Design review of an antibody Fv against a bacterial RidA family protein

The target was a bacterial RidA family protein: MARRSIDIEGFEHSNPIPAATRVGPLVMSSITPPFNPGGRSVPDTLEEQIDNLFTHVGKMLEAAGASWDHMAKMTFYVTDPVASRNALNGPWERFFPDPQSRPARHNLQVPDTGGKVLISCTFVAYVED

The starting Fv, with heavy (HC) and light (LC) chains each numbered sequentially, was: VH: QITLKESGPTLVKPTQTLTLTCTVSGFSVSSAAVNWIRQPPGKALEWLGVIIANGKTYYNAAFMSRLTITKDNSKNQVVLTMNNMDPVDTATYYCARDEDGEFSDFFEYWGQGTLVTVSS VL: DIQMTQSPSSLSASVGDRVTITCKASQDLDRFLAWYQQKPGKAPKLLIYDGNKRSTGVPDRFSGSGYGTDFTFTISSLQPEDIATYFCQQEDNLRRTFGQGTKLEIK

In silico complex, binder last:
């Protein structure tokens, strides 16, 4: 299978790390931060950070030739697991409205870094064909 | 021991094209970003542009119409080309490597710089 | 582009003094700001990154603080070898801009 590196505007690393990669039907991301578009600022609220994550993931899916329907799993790296689980449920149901067709979801707690980042994520998607 | 070194002409006439080469050691240009930054005498630093590990380039909008950054992975070199030089472009030109600390972009490693004078 | 405004533009202080330099960004940077020292005839040297982290080998007297748009660089006890120009730099991943510099001299 040919492997293809996927980048989106504003998320290119200086190191040789793509925003995501596609290997045949499989799409996997590097870590996606909750930055506001166009820079490195982080909005104050968990809800705004989640909205930014879903915006960036949507761009990565599109650049990979995939859609939200191909999402298999999202892993969230969080400072507060309870708050994050509660805040994610609304967006989760909006992006994945069919209760019989939702991706896997998992929250992993990470240390508080002293910055404003409350949540970041990775994803795995699978494109049929 | 990571090093960067700028080389090229030190005197250029107005309207001519400047070509500077950054030769790096201790890392591969295929694995890291290399930036060009200049400093007019007695003035602030001006970021010119970057070529990142995958070969993509990003330029300062003020210079992008006359600026090209390329690299040669086999020679471990990054090349700055700047067209239509003017006396206001007289500056010390540096190459520098990004350190990418998970989306942190700062310059830990700098070349010694080369002064380019643009005059008749 | 993100504008970086540095204050003061020049500063004189005595050995042992506490020195403070400020940098204001035109947009929210979170913690992503670096500070450099540049001695005459030399390339800049990284002192502080990500707002408050010292680079390897940088003495404890150098520190950074701030979030968002307002950042502060401090030398807790000025030494003779600290004569230099100091610059801030926003760490945006696409376009980098620098403050205009603060020239520090010893009385």
């Amino acid at each position: 299978m040919a492997r293809r590196s996927i980048d989106i505007e504003g998320f290119e690393h200086s190191n040789p790390i793509p925003a995501a990669t596609r290997v045949g039907p499989l799409v996997m991301s590097s870590i996606t931060p909750p930055f506001n578009p166009g820079g490195r600022s982080v909005p104050d609220t968990l809800e705004e950070q989640i909205d930014n994550l879903f915006t960036h993931v949507g761009k990565m899916l599109e650049a990979a030739g995939a859609s939200w329907d191909h999402m298999a799993k999202m892993t969230f790296y969080v400072t507060d697991p309870v708050a994050s689980r509660n805040a994610l449920n609304g967006p989760w149901e909006r992006f994945f409205p069919d209760p019989q067709s939702r991706p896997a979801r998992h929250n992993l707690q990470v240390p508080d870094t002293g910055g404003k980042v409350l949540i970041s994520c990775t994803f795995v998607a699978y494109v049929e064909d | 021991q990571i090093t960067l070194k700028e080389s090229g002409p030190t005197l250029v006439k107005p309207t001519q094209t400047l070509t500077l080469t950054c030769t790096v050691s201790g890392f591969s240009v295929s694995s890291a970003a290399v930036n060009w930054i200049r400093q007019p005498p007695g003035k602030a630093l001006e970021w010119l542009g970057v070529i990142i590990a995958n070969g993509k380039t990003y330029y300062n909008a003020a210079f992008m119409s006359r600026l090209t950054i390329t690299k040669d992975n086999s020679k471990n070199q990054v090349v700055l080309t700047m067209n239509n030089m003017d006396p206001v472009d007289t500056a010390t030109y540096y190459c520098a490597r990004d350190e990418d600390g998970e989306f942190s972009d700062f310059f830990e490693y700098w070349g010694q710089g080369t002064l380019v004078t643009v005059s008749s | 582009d993100i504008q970086m405004t540095q204050s003061p533009s020049s500063l004189s202080a005595s050995v042992g003094d506490r020195v403070t330099i400020t940098c204001k960004a035109s947009q929210d940077l979170d913690r992503f700001l670096a500070w450099y020292q540049q001695k005459p005839g030399k390339a800049p040297k990284l002192l502080i990154y990500d707002g408050n982290k010292r680079s390897t080998g940088v003495p404890d007297r150098f520190s950074g603080s701030g979030y968002g748009t307002d950042f502060t660089f401090t030398i807790s006890s000025l030494q003779p070898e600290d004569i230099a120009t100091y610059f801030c730099q926003q760490e945006d991943n696409l376009r980098r801009t620098f403050g205009q510099g603060t020239k520090l001299e010893i009385k």

All structures and outcomes here were computed, and none was checked by experiment.

The LC p.Asp28Gln edit was predicted to hurt binding. LC Asp28, in CDR-L1, had rested against target Ser41 and formed a salt bridge with target Lys116. The variant could not be placed reliably, but losing that charge pair was a plausible cause. The starting design remained the parent sequence.

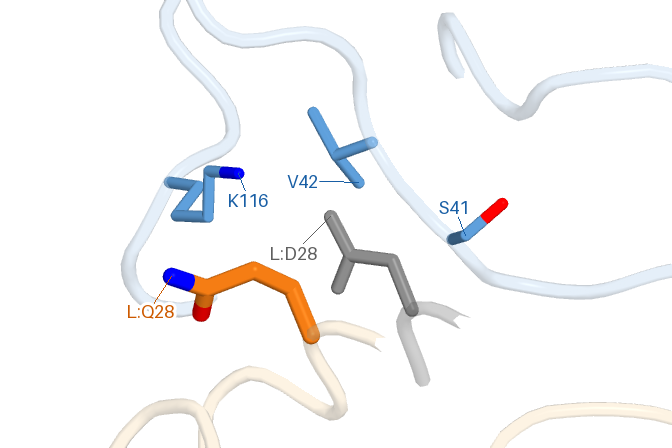
LC p.Asp28Gln is shown near target Ser41, Val42 and Lys116, with the old side chain gray, the new one orange and target residues blue. The close-ups each come from a single predicted structure, whose polar contacts are dashed; some don't hold up in repeat predictions, and the text doesn't count them.

Together, HC p.Asp98Asn, HC p.Phe103Leu and LC p.Asp30Val weakened predicted binding and were dropped. HC Asp98 had hydrogen-bonded to target Ser14, LC Asp30 had touched target Lys116, and HC Phe103 had nestled among target Phe11, His13, Pro33, Phe35 and Arg40. Leucine may have filled that largely aromatic patch poorly, although no dependable pose emerged and no edit was isolated.

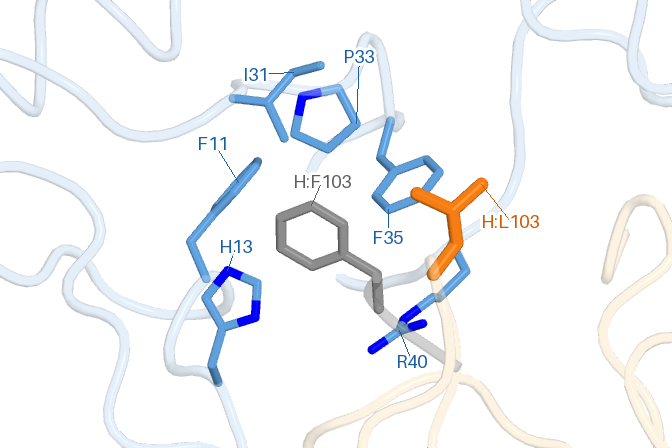
HC p.Phe103Leu is overlaid on the earlier pose among target Phe11, His13, Pro33, Phe35 and Arg40.

The variant with HC p.Tyr58Pro, HC p.Ser104Asp and LC p.Phe32Met seemed, in the model, to bind less strongly than the parent sequence and was discarded. Its placement was uncertain. It removed the HC Tyr58 ring and hydrogen bond at target Glu12, and the LC Phe32 ring against target Phe35 and Arg40; HC Ser104 had only grazed that arginine. Either aromatic loss could have mattered.

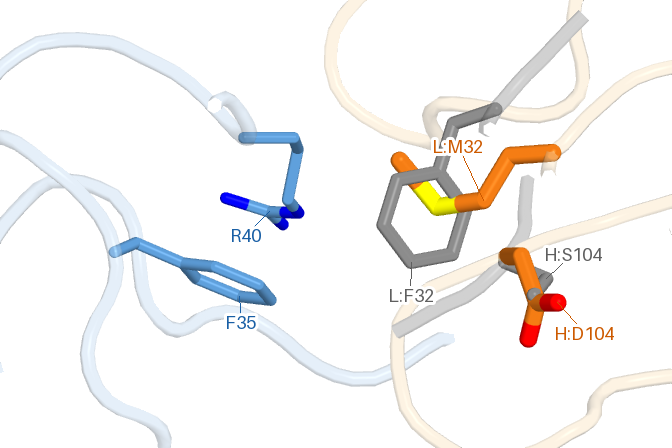
LC p.Phe32Met and HC p.Ser104Asp are shown with target Phe35 and Arg40.

Variant HC p.Asp105Arg was predicted to be affinity-enhancing and became the parent sequence. In CDR-H3, the aspartate had bonded to target Ser14 and Arg40, whereas arginine formed a salt bridge with target Glu12 and a hydrogen bond to its backbone. Target Ser14 exchanged its bond to HC Ala33 for bonds to the backbones of HC Gly101 and Glu102. The charge reversal apparently found a better partner and helped reseat the loop.

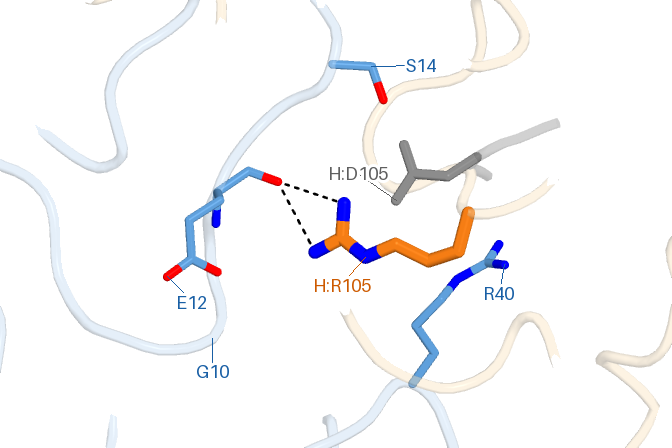
HC p.Asp105Arg is shown with target Gly10, Glu12, Ser14 and Arg40.

According to the prediction, the HC p.Asn54Arg variant bound better than the parent sequence, and it was carried forward. At this CDR-H2 position, a hydrogen bond to target Asp7 became a salt bridge, and the longer side chain lay along target Pro16, Ile17 and Pro18. Arginine probably suited the site by serving both an acid and its nonpolar neighbours.

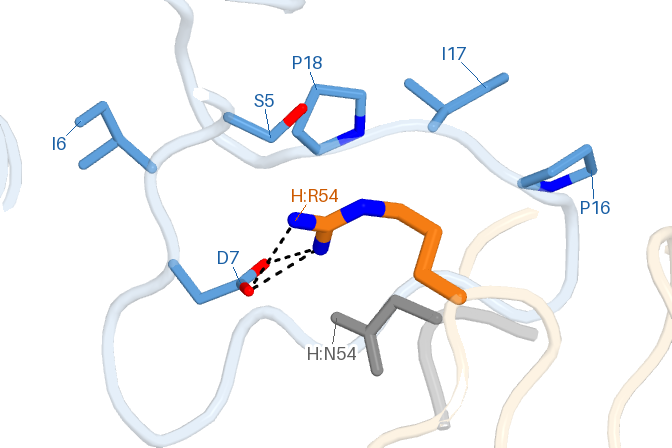
HC p.Asn54Arg is shown with target Ser5, Asp7, Pro16, Ile17 and Pro18.

The binder with LC p.Phe32Tyr was a predicted hit comparable to the parent sequence, which was retained. Either ring leaned on target Arg40, and the hydroxyl added no evident contact. The HC Glu102 backbone lost a hydrogen bond to target His13.

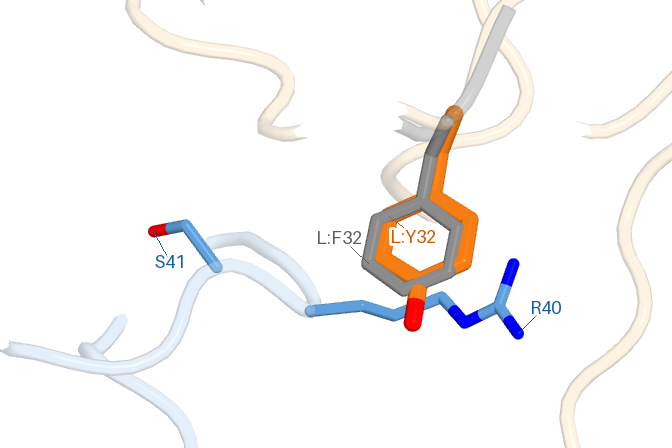
LC p.Phe32Tyr is shown with target Arg40 and Ser41.

The combination of HC p.Ala33Arg, HC p.Arg54Gly and HC p.Glu99Leu hurt predicted binding severely and was rejected. No trustworthy pose was found. Glycine removed the side chain spanning target Asp7 and Pro16 to Pro18, a likely cost. HC Ala33 and Glu99 had only brushed target Ser14, but their replacements could also have disturbed the loops.

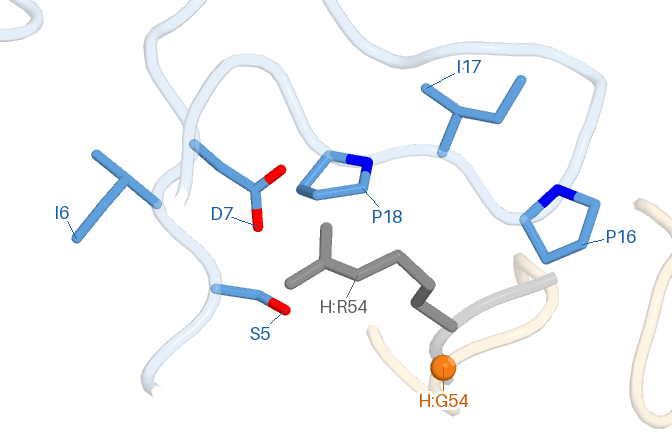
HC p.Arg54Gly is overlaid on the earlier pose near target Asp7, Pro16, Ile17 and Pro18.

HC p.Lys56Asn, HC p.Phe103Tyr and LC p.Asp92Ser jointly strengthened modelled binding and entered the parent sequence. HC Asn56 hydrogen-bonded to target Asp7, which lysine had scarcely reached. HC Tyr103 stayed in the aromatic patch, and LC Ser92 kept the bonds to the target Arg40 backbone while releasing target Gly39 and Ser41. The gain, attributable only to the set, came despite losing HC Ile52 packing and an HC Tyr58 hydrogen bond at target Glu12, plus a salt bridge from LC Glu91 to target Arg40.

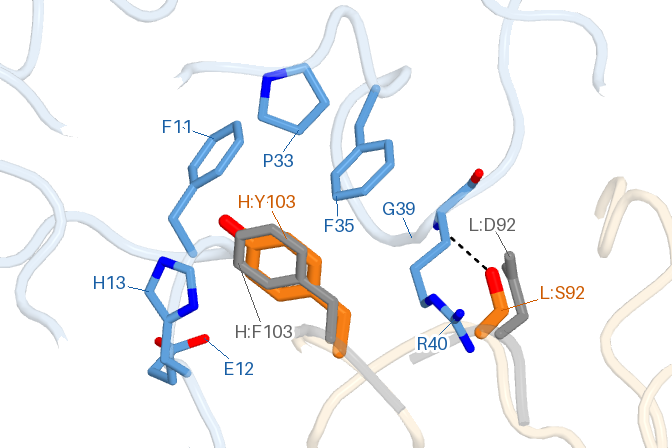
HC p.Phe103Tyr and LC p.Asp92Ser are shown with target Phe11, His13, Phe35, Gly39 and Arg40.

The LC p.Glu91Ala variant appeared, by computation, to bind less strongly than the parent sequence and was not kept. Both residues bonded to target Arg40 through their CDR-L3 backbone, so the contacts did not explain the decline.

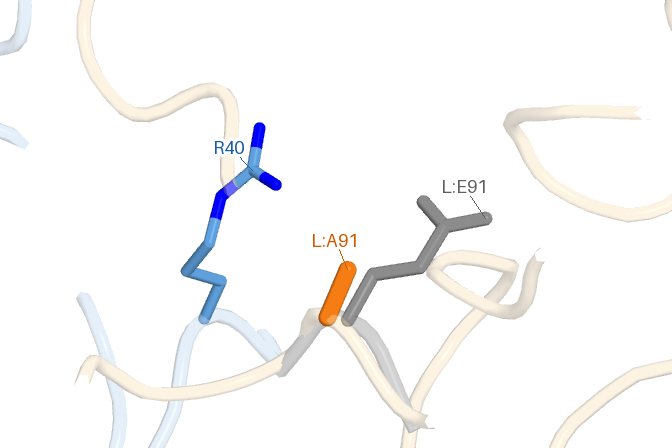
LC p.Glu91Ala is shown with target Arg40.

Variant HC p.Asp98Leu was predicted to be sharply affinity-lowering and was discarded. By then HC Asp98 had no persistent target contact, yet leucine left the complex without a reliable pose. The aspartate may have supported the shape of CDR-H3 through polar interactions that leucine could not make.

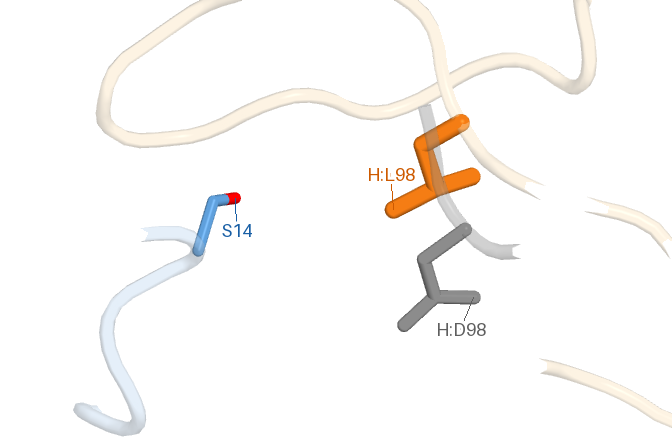
HC p.Asp98Leu is shown with target Ser14.

By prediction, the variant with HC p.Gly101Glu, HC p.Arg105Lys and LC p.Leu29Glu bound far worse than the parent sequence, which stood. HC Glu101 lost the glycine's backbone bond to target Ser14. HC Lys105 gave up the target Glu12 backbone and sat against target Ser14, near the like charge of target Arg40. HC Arg54 and Asn56 also lost contacts. New bonds, including one from LC Glu29 to the target Arg40 backbone, evidently did not compensate. Repulsion and an altered loop shape were both possible causes.

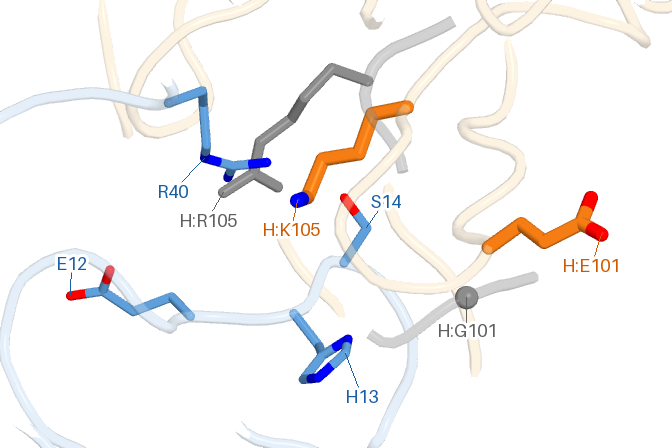
HC p.Arg105Lys and HC p.Gly101Glu are shown near target Glu12, His13, Ser14 and Arg40, with the old binder overlaid on the new pose.

The binder with HC p.Glu102Asp, LC p.Arg31Glu and LC p.Phe32Tyr was a stronger predicted hit and became the parent sequence. HC Asp102 still met target His13 and Ser14, LC Tyr32 still lay against target Arg40, and LC position 31 still had no lasting contact. Nearby, however, LC Asp30 gained a salt bridge with target Lys116 and a bond to the target Val42 backbone. A more negative CDR-L1 may have favored that approach. The tyrosine edit had been neutral alone in an earlier parent, but neither other edit was isolated.

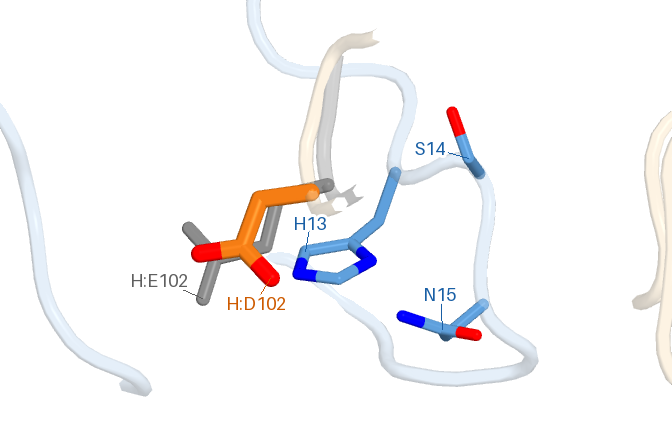
HC p.Glu102Asp is shown with target His13, Ser14 and Asn15.

The LC p.Ser92Asp edit was neutral for predicted binding, and serine stayed. Aspartate regained target Gly39 and Ser41, while HC Tyr103 lost touch with target Pro33. Both residues bonded to the target Arg40 backbone, which suggested that this shared interaction mattered more than the extra reach.

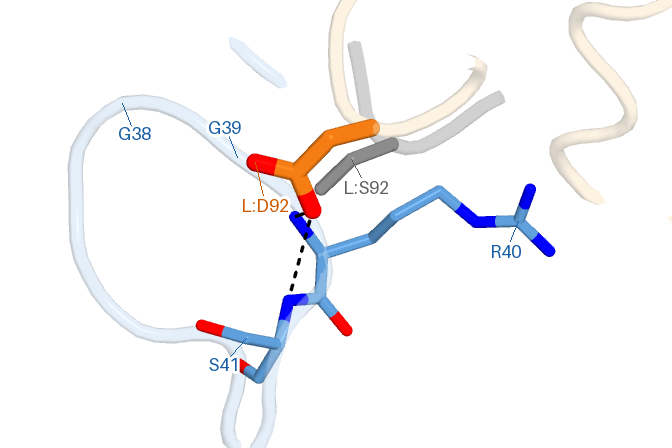
LC p.Ser92Asp is shown with target Gly38, Gly39, Arg40 and Ser41.

LC p.Glu91Ala, made in the current parent sequence, left modelled binding essentially unchanged and was not adopted. The backbone bond to target Arg40 again survived, and the CDR-H3 backbone gained bonds to target His13, Ser14 and Asn15. Since the same edit had hurt earlier, the glutamate's value apparently depended on the surrounding sequence.

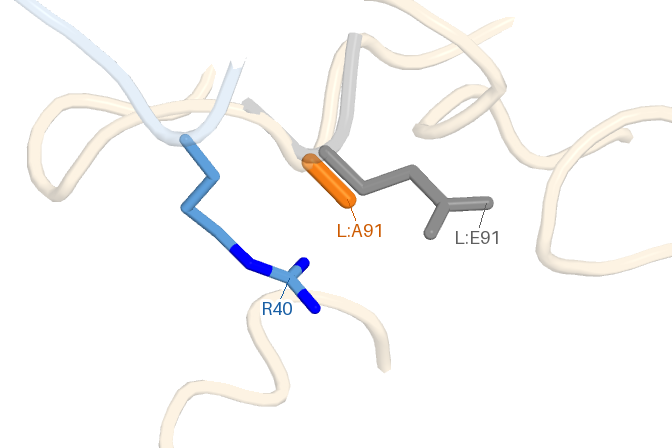
LC p.Glu91Ala is shown beside target Arg40.

The variant with HC p.Ser30Thr, HC p.Asn56Lys and LC p.Leu94Asn seemed, as modelled, to bind less strongly than the parent sequence and was dropped. HC position 30 remained marginal to target Pro16, but HC Lys56 lost the bond to target Asp7. Target Glu12 lost its packing with LC Leu94 and its backbone bond to HC Arg105, though it regained contacts with HC Ile52 and Tyr58. Losses at either target acid could have been responsible.

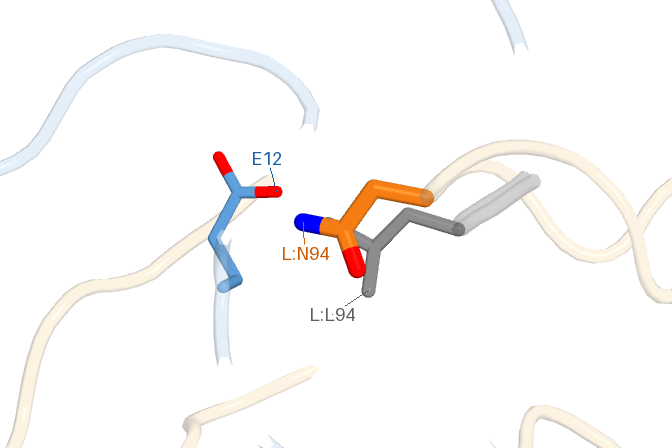
LC p.Leu94Asn is shown with target Glu12.

The variant combining HC p.Ser104Arg, LC p.Tyr32Glu and LC p.Ser92Pro was computed to be strongly affinity-lowering and was rejected. All three positions had bordered target Arg40. With no convincing pose, the causes could only be inferred: HC Arg104 brought a like charge, LC Glu32 lacked the supporting ring, and LC Pro92 had neither a backbone NH nor a hydroxyl to donate hydrogen bonds.

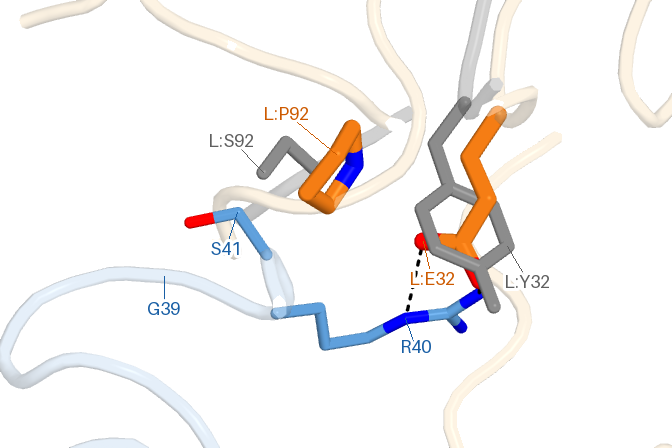
LC p.Ser92Pro and LC p.Tyr32Glu are shown with target Gly39, Arg40 and Ser41.

According to the prediction, the HC p.Phe107Met variant bound about as well as the parent sequence, which was kept. Neither side chain engaged the target steadily, and added CDR-H3 backbone bonds to target His13, Ser14 and Asn15 brought no clear benefit.

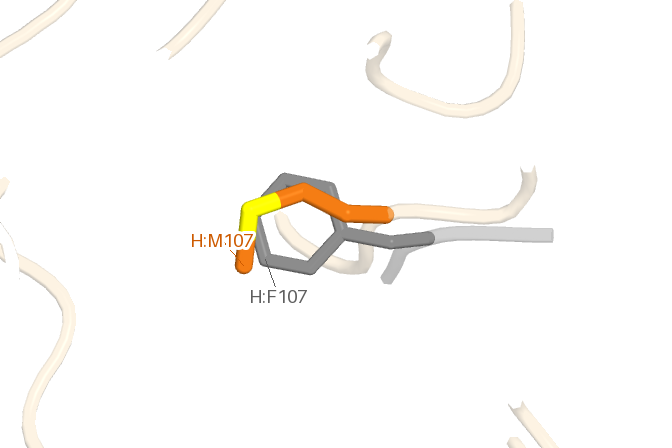
HC p.Phe107Met is shown with no target residue close enough to draw.

The best design was predicted to bind far better than the start, with a confidently modelled interface. It carried HC p.Asn54Arg, p.Lys56Asn, p.Glu102Asp, p.Phe103Tyr and p.Asp105Arg, together with LC p.Arg31Glu, p.Phe32Tyr and p.Asp92Ser.

Its sequence was: VH: QITLKESGPTLVKPTQTLTLTCTVSGFSVSSAAVNWIRQPPGKALEWLGVIIARGNTYYNAAFMSRLTITKDNSKNQVVLTMNNMDPVDTATYYCARDEDGDYSRFFEYWGQGTLVTVSS VL: DIQMTQSPSSLSASVGDRVTITCKASQDLDEYLAWYQQKPGKAPKLLIYDGNKRSTGVPDRFSGSGYGTDFTFTISSLQPEDIATYFCQQESNLRRTFGQGTKLEIK

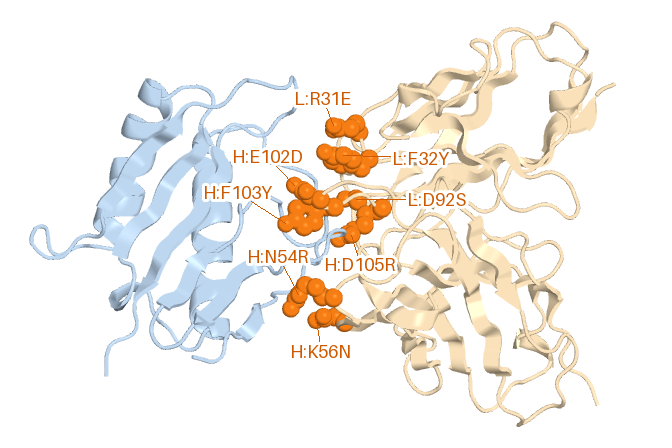
The final complex is shown with the target pale blue, the binder pale orange and side chains differing from the start as orange spheres.

Overall, the predictions favored arginine at HC 54, spanning target Asp7 and Pro16 to Pro18, and at HC 105, facing target Glu12; each helped as a single edit. With support mainly from combined edits, they favored an aromatic ring at HC 103 among target Phe11, His13 and Phe35, a short hydrogen-bonding residue at HC 56 for target Asp7, and a nonpolar one at LC 94 against target Glu12. Around target Arg40 they preferred a ring at LC 32 and serine or aspartate at LC 92, while target Lys116 appeared to suit an acidic CDR-L1, including LC Asp28 and Asp30.

The predictions disfavored leucine at HC 98, even though the aspartate there had no steady target contact. Less certainly, they argued against replacing HC Gly101 beside the loop backbone that held target Ser14, bringing positive charge close to target Arg40, or putting proline or glycine in place of contacting side chains.